# A helical minibinder against flagellar protein FliT

The binder covers a long, helical face of FliT from Paenibacillus. Aliphatic side chains and a methionine form the floor of this surface, and arginines and other polar residues line its edges.

Target sequence: MDSLISRLEQLTEHILSRLPDAPYEELSEFVEKRQNLVDDIGKQIVENNQSLTEPQKLVIRSILEHDGAIVARMNAHRLEAQDGLQRRNLAKAQRSAYEAGYTPESILMDRKK

Starting binder, 68 residues: MSEREKKIEELLEEAEKIVESGSPPSFAAELIYRLMLTAYLLAVVLGDENYERVKRILEKLRKKVEKQ

The binder's second helix runs along this face, with Leu31 and Leu35 near the target's Met74, and Leu42, Val45 and Leu46 in the region around the target's Ile45 and Ile60. Its first helix lies alongside, touching the target from Arg61 to Asn75, and the connecting loop meets the target's Arg78.

All structures and effects described here are computed, and none has been confirmed by experiment. Each mutant is compared with the parent sequence, meaning the best design up to that point.

## The two binder helices

R34D leaves predicted affinity about the same. The binder's Arg34 rests against the target's Val31, whereas aspartate only grazes Val31 and Gln35. Both the contact and the positive charge appear dispensable, and the parent sequence stays.

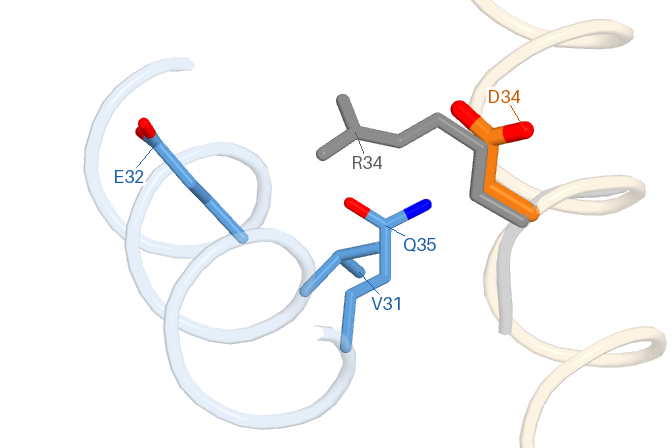
The binder's R34D edit beside target Val31, Glu32 and Gln35, with the old side chain gray, the new one orange and target residues blue. Throughout, dashed lines are the polar contacts of just the one model drawn; the description keeps to bonds found in a majority of the models.

The mutant combining E14R, I32V and L46F ranks worse. In the parent, Glu14 brushes the target's Val71, Ile32 meets Met74, and Leu46 sits against Lys57, Ile60 and Arg61. The mutant has no reliably predicted placement, so its new contacts are unknown. Phenylalanine may be too bulky at 46, though any of the edits could be responsible.

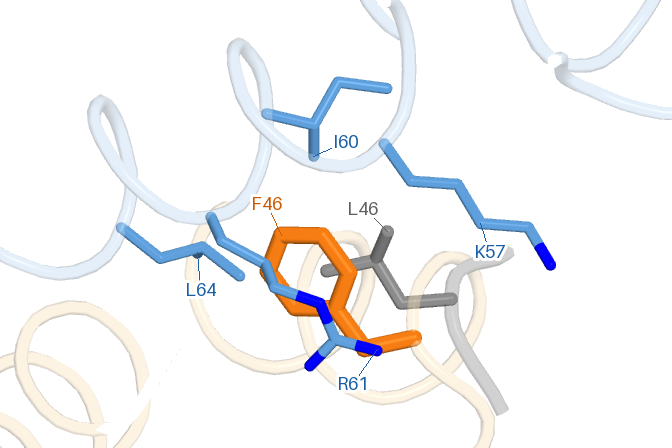
L46F overlaid on the parent's pose, near target Lys57, Ile60, Arg61 and Leu64.

With I18N, L35W and A39M, predicted affinity is lower, and the binding mode becomes uncertain. The parent's Ile18 touches the target's Asn75, while Leu35 nestles among Phe30, Arg34, Ile70 and Met74. The binder's Ala39 only skims the target. Enlarging both 35 and 39, one helical turn apart, plausibly overfills the middle of the interface.

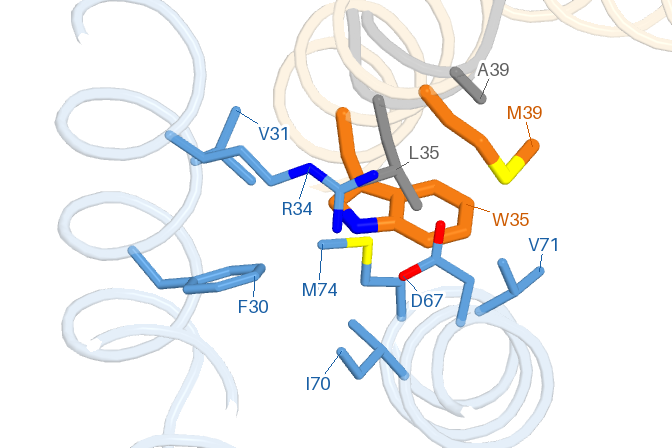
L35W and A39M with target residues including Phe30, Arg34, Ile70 and Met74.

F27Y, L42I and V45S together also rank worse, with no dependable model of the complex. Originally, Phe27 leans on the target's Tyr24, Leu42 contacts Leu8, Val38, Ile60 and Leu64, and Val45 contacts Ile45 and Leu52. Serine gives up nonpolar surface and isoleucine branches closer to the backbone, so either could loosen this hydrophobic cluster.

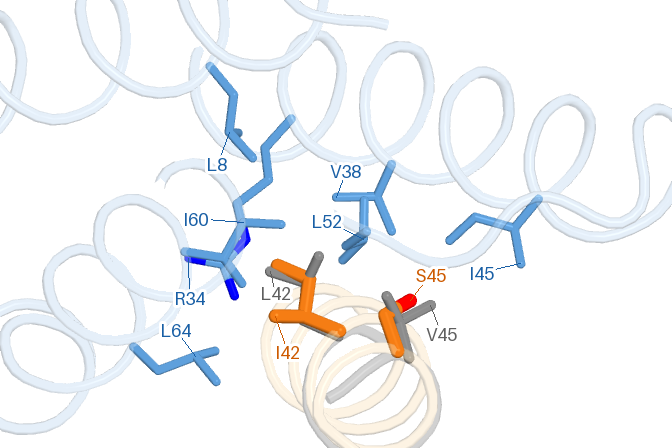
L42I and V45S with target residues including Leu8, Val38, Ile45, Leu52 and Ile60.

Pairing L11T with L42W lowers predicted affinity and leaves the binder's placement unresolved. Threonine shortens the side chain that reaches the target's Asp67 and Val71, while tryptophan puts a large, rigid ring in the aliphatic pocket occupied by Leu42. Either could spoil the fit.

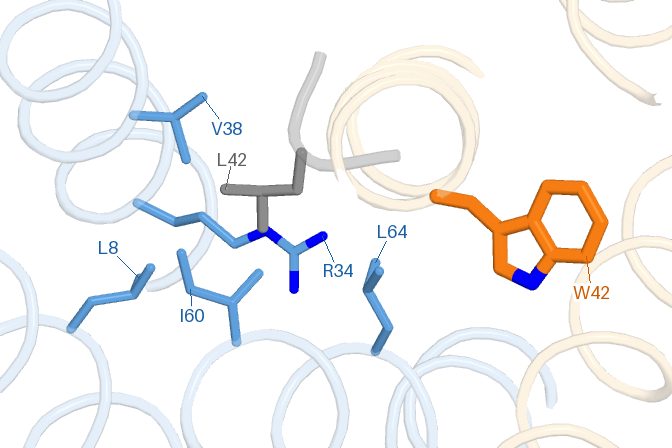
L42W overlaid on the parent's pose, among target Leu8, Arg34, Val38, Ile60 and Leu64.

The I18W and T38W mutant ranks worse, again without a trustworthy pose. The binder's Thr38 hydrogen-bonds to the target's Arg34 and lies against Gln35 and Val38. There may be no room for tryptophan here, although replacing Ile18 beside the target's Asn75 could also contribute.

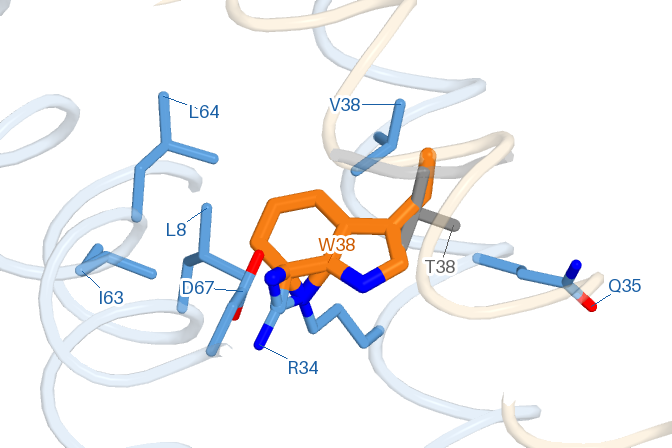
T38W with target residues including Arg34, Gln35 and Val38.

Predicted affinity is lower for L35W, T38F and L41I as well, and no clear binding mode emerges. The binder's Leu41, like Thr38, rests on the target's Val38. Aromatic rings at 35 and 38 might hold the helix away from the surface, but their effect cannot be separated from that of L41I.

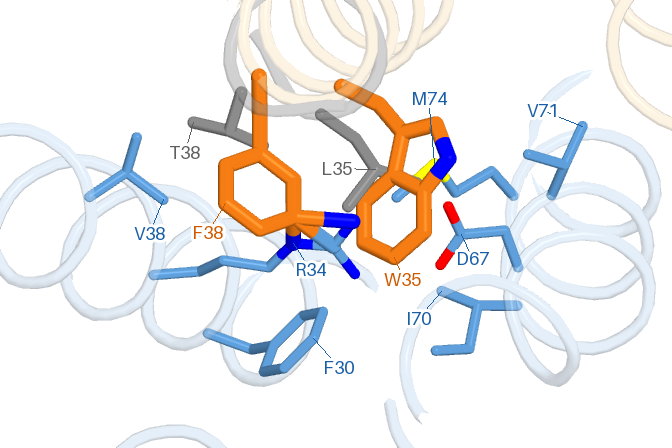
L35W and T38F with target residues including Phe30, Arg34, Val38 and Met74.

## The binder loop and the central patch

P25A ranks level with the parent sequence, which is still the starting design. Proline sits against the target's Arg78 and Ala81, and alanine hardly reaches them. The binder's Ser21 and Pro24 also lose their interactions with Arg78, and Lys7 its packing against the target's Glu65. These peripheral contacts seem to contribute little.

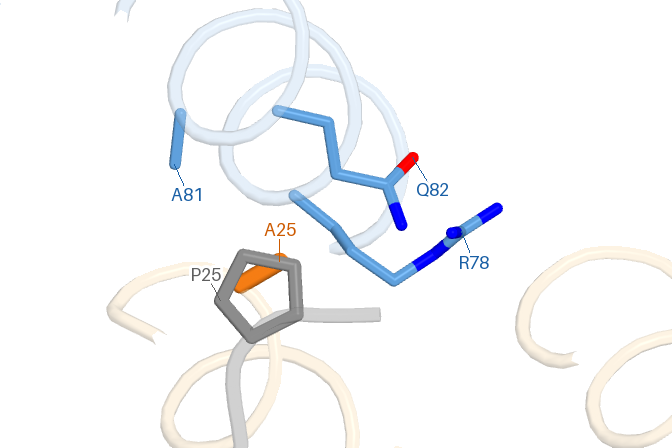
P25A beside target Arg78, Ala81 and Gln82.

L35N alone lowers predicted affinity, and the complex can no longer be modelled with confidence. Asparagine is close to leucine in size, but its amide needs hydrogen-bond partners that the target's Phe30, Ile70 and Met74 side chains are poorly suited to supply. This isolated edit suggests that position 35 needs a hydrophobic residue.

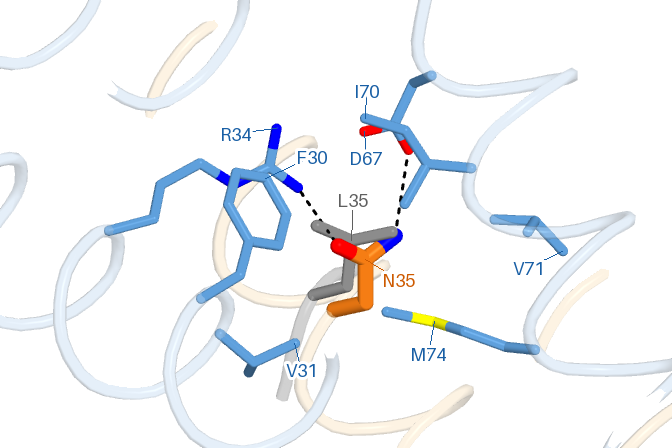
L35N with target residues including Phe30, Val31, Ile70 and Met74.

With L31I, the ranking is essentially unchanged. Isoleucine keeps leucine's contacts with the target's Tyr24, Ser28 and Met74 but gives up Leu27 and Val31, and the binder's Pro24 slips off Arg78. The site apparently tolerates either aliphatic shape. The edit is not kept.

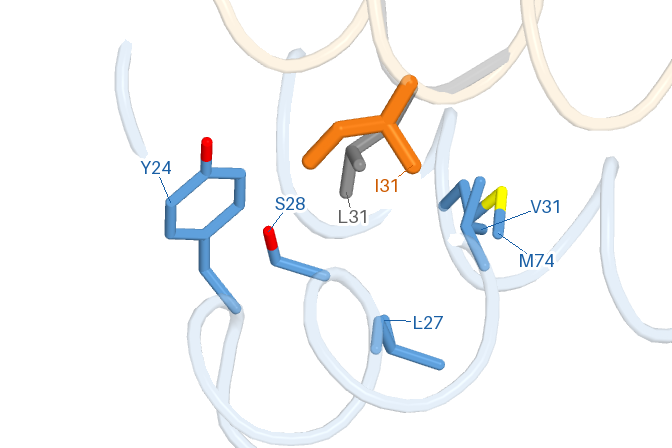
L31I among target Tyr24, Leu27, Ser28, Val31 and Met74.

I18A with A28L makes no appreciable difference to predicted affinity. Shortening residue 18 nearly removes its contact with the target's Asn75, while leucine at 28 extends beyond Arg78 to Tyr24 and His77. A loss and a gain may cancel, or both may be minor. Neither edit is carried forward.

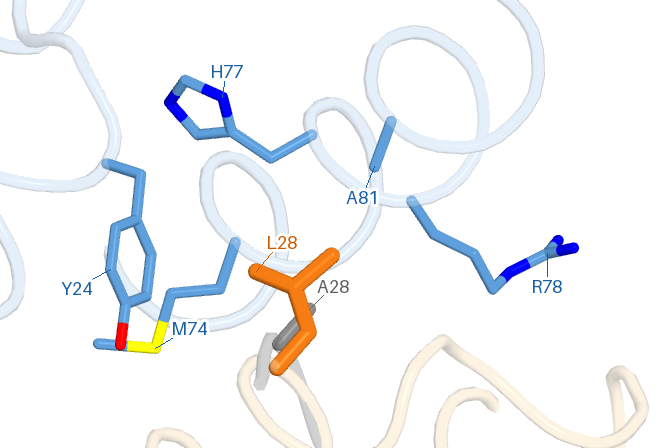
A28L with target residues including Tyr24, His77 and Arg78.

The mutant carrying L11N, I32N and T38K ranks worse and has no convincing pose. The asparagines replace nonpolar side chains that cover the target's Val71 and Met74, and the lysine brings a long, positively charged side chain near the target's Arg34. Lost hydrophobic packing, crowding and repulsion are all possible causes.

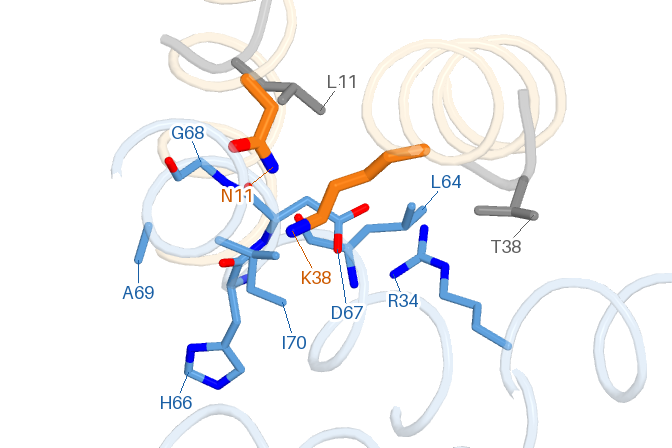
T38K and L11N overlaid on the parent's pose, with target residues including Arg34, Asp67 and Gly68.

P25Q is neutral for predicted affinity and is not retained. Glutamine keeps proline's contact with the target's Arg78 but not with Ala81, and the binder's Pro24 again leaves Arg78. As with alanine, the result suggests that this loop position does not depend on proline.

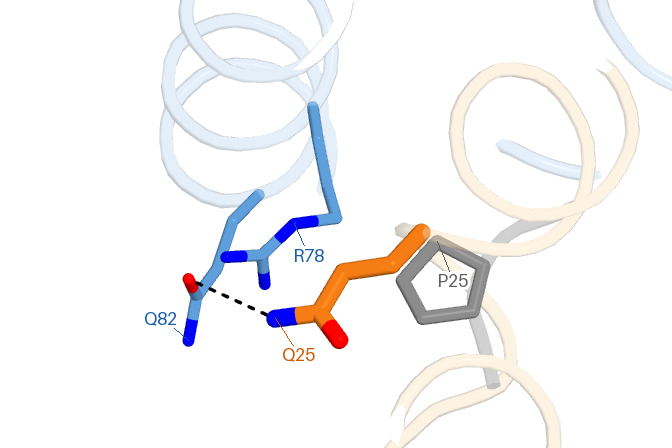
P25Q beside target Arg78 and Gln82, with the old binder overlaid on the new pose.

## The flanks and middle of the interface

F27K with L46A gives higher predicted affinity and becomes the parent sequence. Lysine lies against the target's Tyr24, as phenylalanine did. Alanine keeps leucine's contacts with the target's Lys57 and Ile60, and a backbone hydrogen bond replaces the packing against Arg61. Elsewhere, the binder's Glu14 gains contact with Ala72 and Ile32 with Val71, while Pro24 loses Arg78. A smaller residue at 46 may let the helices settle closer, but neither edit is tested alone.

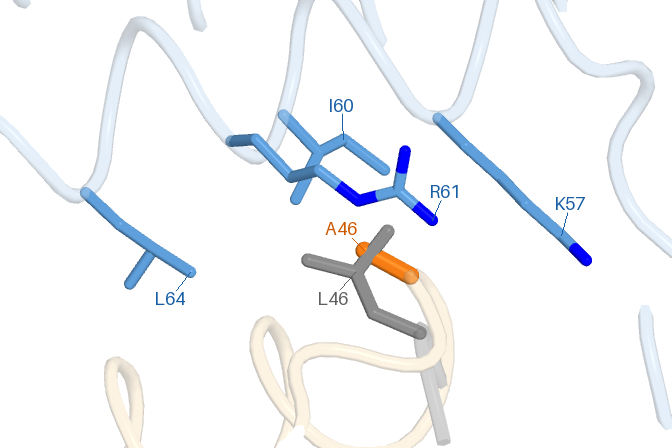
L46A beside target Lys57, Ile60, Arg61 and Leu64.

E14L raises predicted affinity by a large margin and joins the parent sequence. Leucine touches the same target residues as glutamate, Val71 and Ala72. Both are nonpolar, so the likely benefit is that a hydrocarbon side chain now covers them in place of a charged one. Farther away, the binder's Arg4 trades a close approach to the like charge of the target's Arg61 for a hydrogen bond to that residue's backbone.

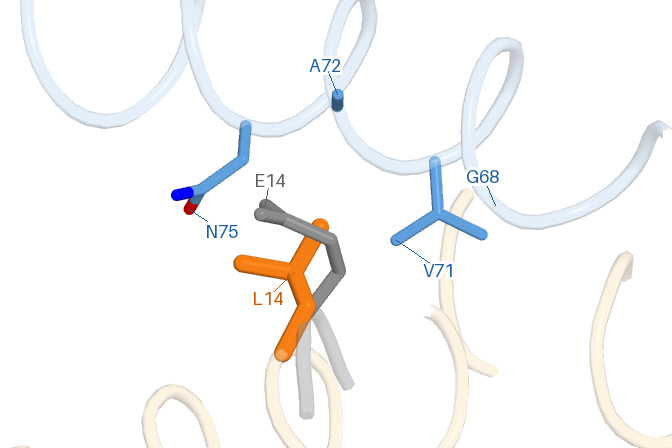
E14L beside target Gly68, Val71, Ala72 and Asn75.

L35M, T38N and L42I together rank far worse, so the parent sequence stays. Methionine keeps Leu35's partners and adds the target's Val31 and Asp67, but asparagine retains only Gln35, losing the hydrogen bond to Arg34. Isoleucine at 42 exchanges the target's Leu8 for Ile41. The binder's Ile8 also leaves Leu64, and Arg4 reverts to its unfavorable approach to Arg61. The helices may seat less well overall, though no single edit can be blamed.

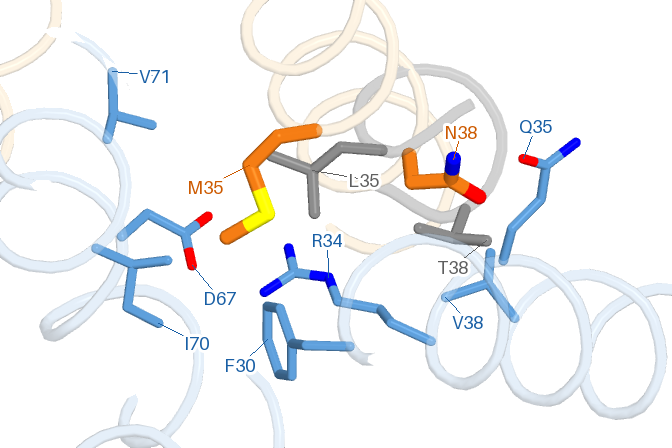
L35M and T38N with target residues including Phe30, Arg34, Gln35, Val38 and Asp67.

The A28H, A29V and T38G mutant ranks better, and its edits are all kept. Histidine adds the target's Tyr24 to alanine's contacts with His77 and Arg78, while residue 29 only grazes Arg78 before and after. Glycine gives up threonine's packing and hydrogen bond, but the backbone of the binder's Leu35 now bonds to the target's Arg34, as its side chain leaves Phe30. Extra room at 38 or extra contact at 28 could explain the gain.

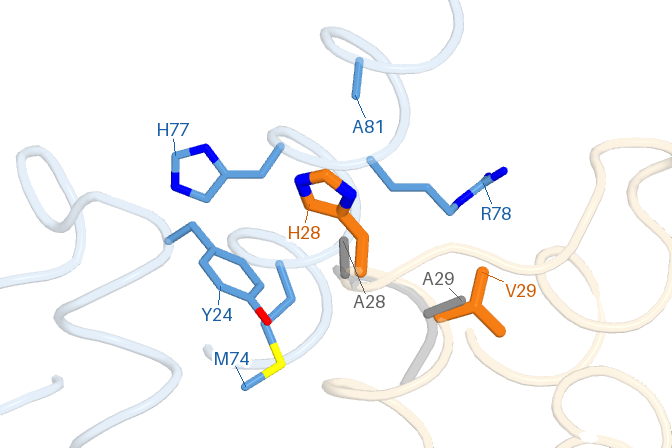
A28H and A29V with target residues including Tyr24, His77 and Arg78.

## What FliT wants from a binder

The best design carries E14L, F27K, A28H, A29V, T38G and L46A. It ranks far better than the starting binder, and its interface is predicted with confidence.

Final sequence: MSEREKKIEELLELAEKIVESGSPPSKHVELIYRLMLGAYLLAVVAGDENYERVKRILEKLRKKVEKQ

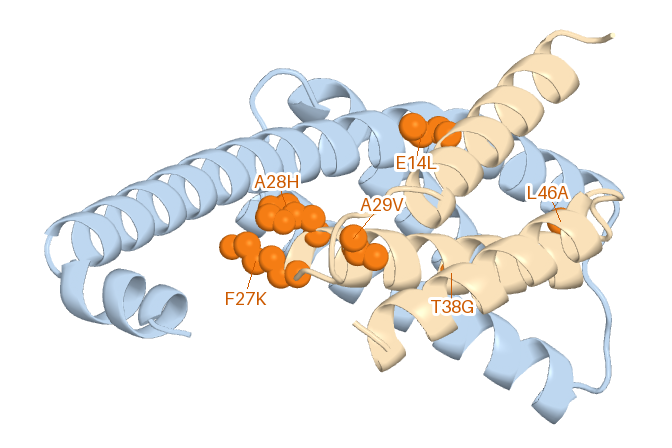
The final complex, with the target pale blue, the binder pale orange and side chains that differ from the start as orange spheres.

The predictions favor a continuous aliphatic stripe on the binder. The clearest evidence is for leucine at 14, over the target's Val71 and Ala72, and leucine at 35, against Ile70 and Met74. The binder's Leu11, Ile32, Leu42 and Val45 extend this stripe, although they are only ever edited in combination. Position 31 accepts leucine or isoleucine.

Small residues appear to suit binder positions 38 and 46, where glycine and alanine accompany backbone hydrogen bonds to the target's Arg34 and Arg61. Position 28 has room for histidine or leucine beside the target's Tyr24, and positions 25 and 34 tolerate the substitutions tried. The predictions argue against a charged side chain at 14 or a polar one at 35 and, more tentatively, against aromatic bulk at 35, 38, 42 and 46.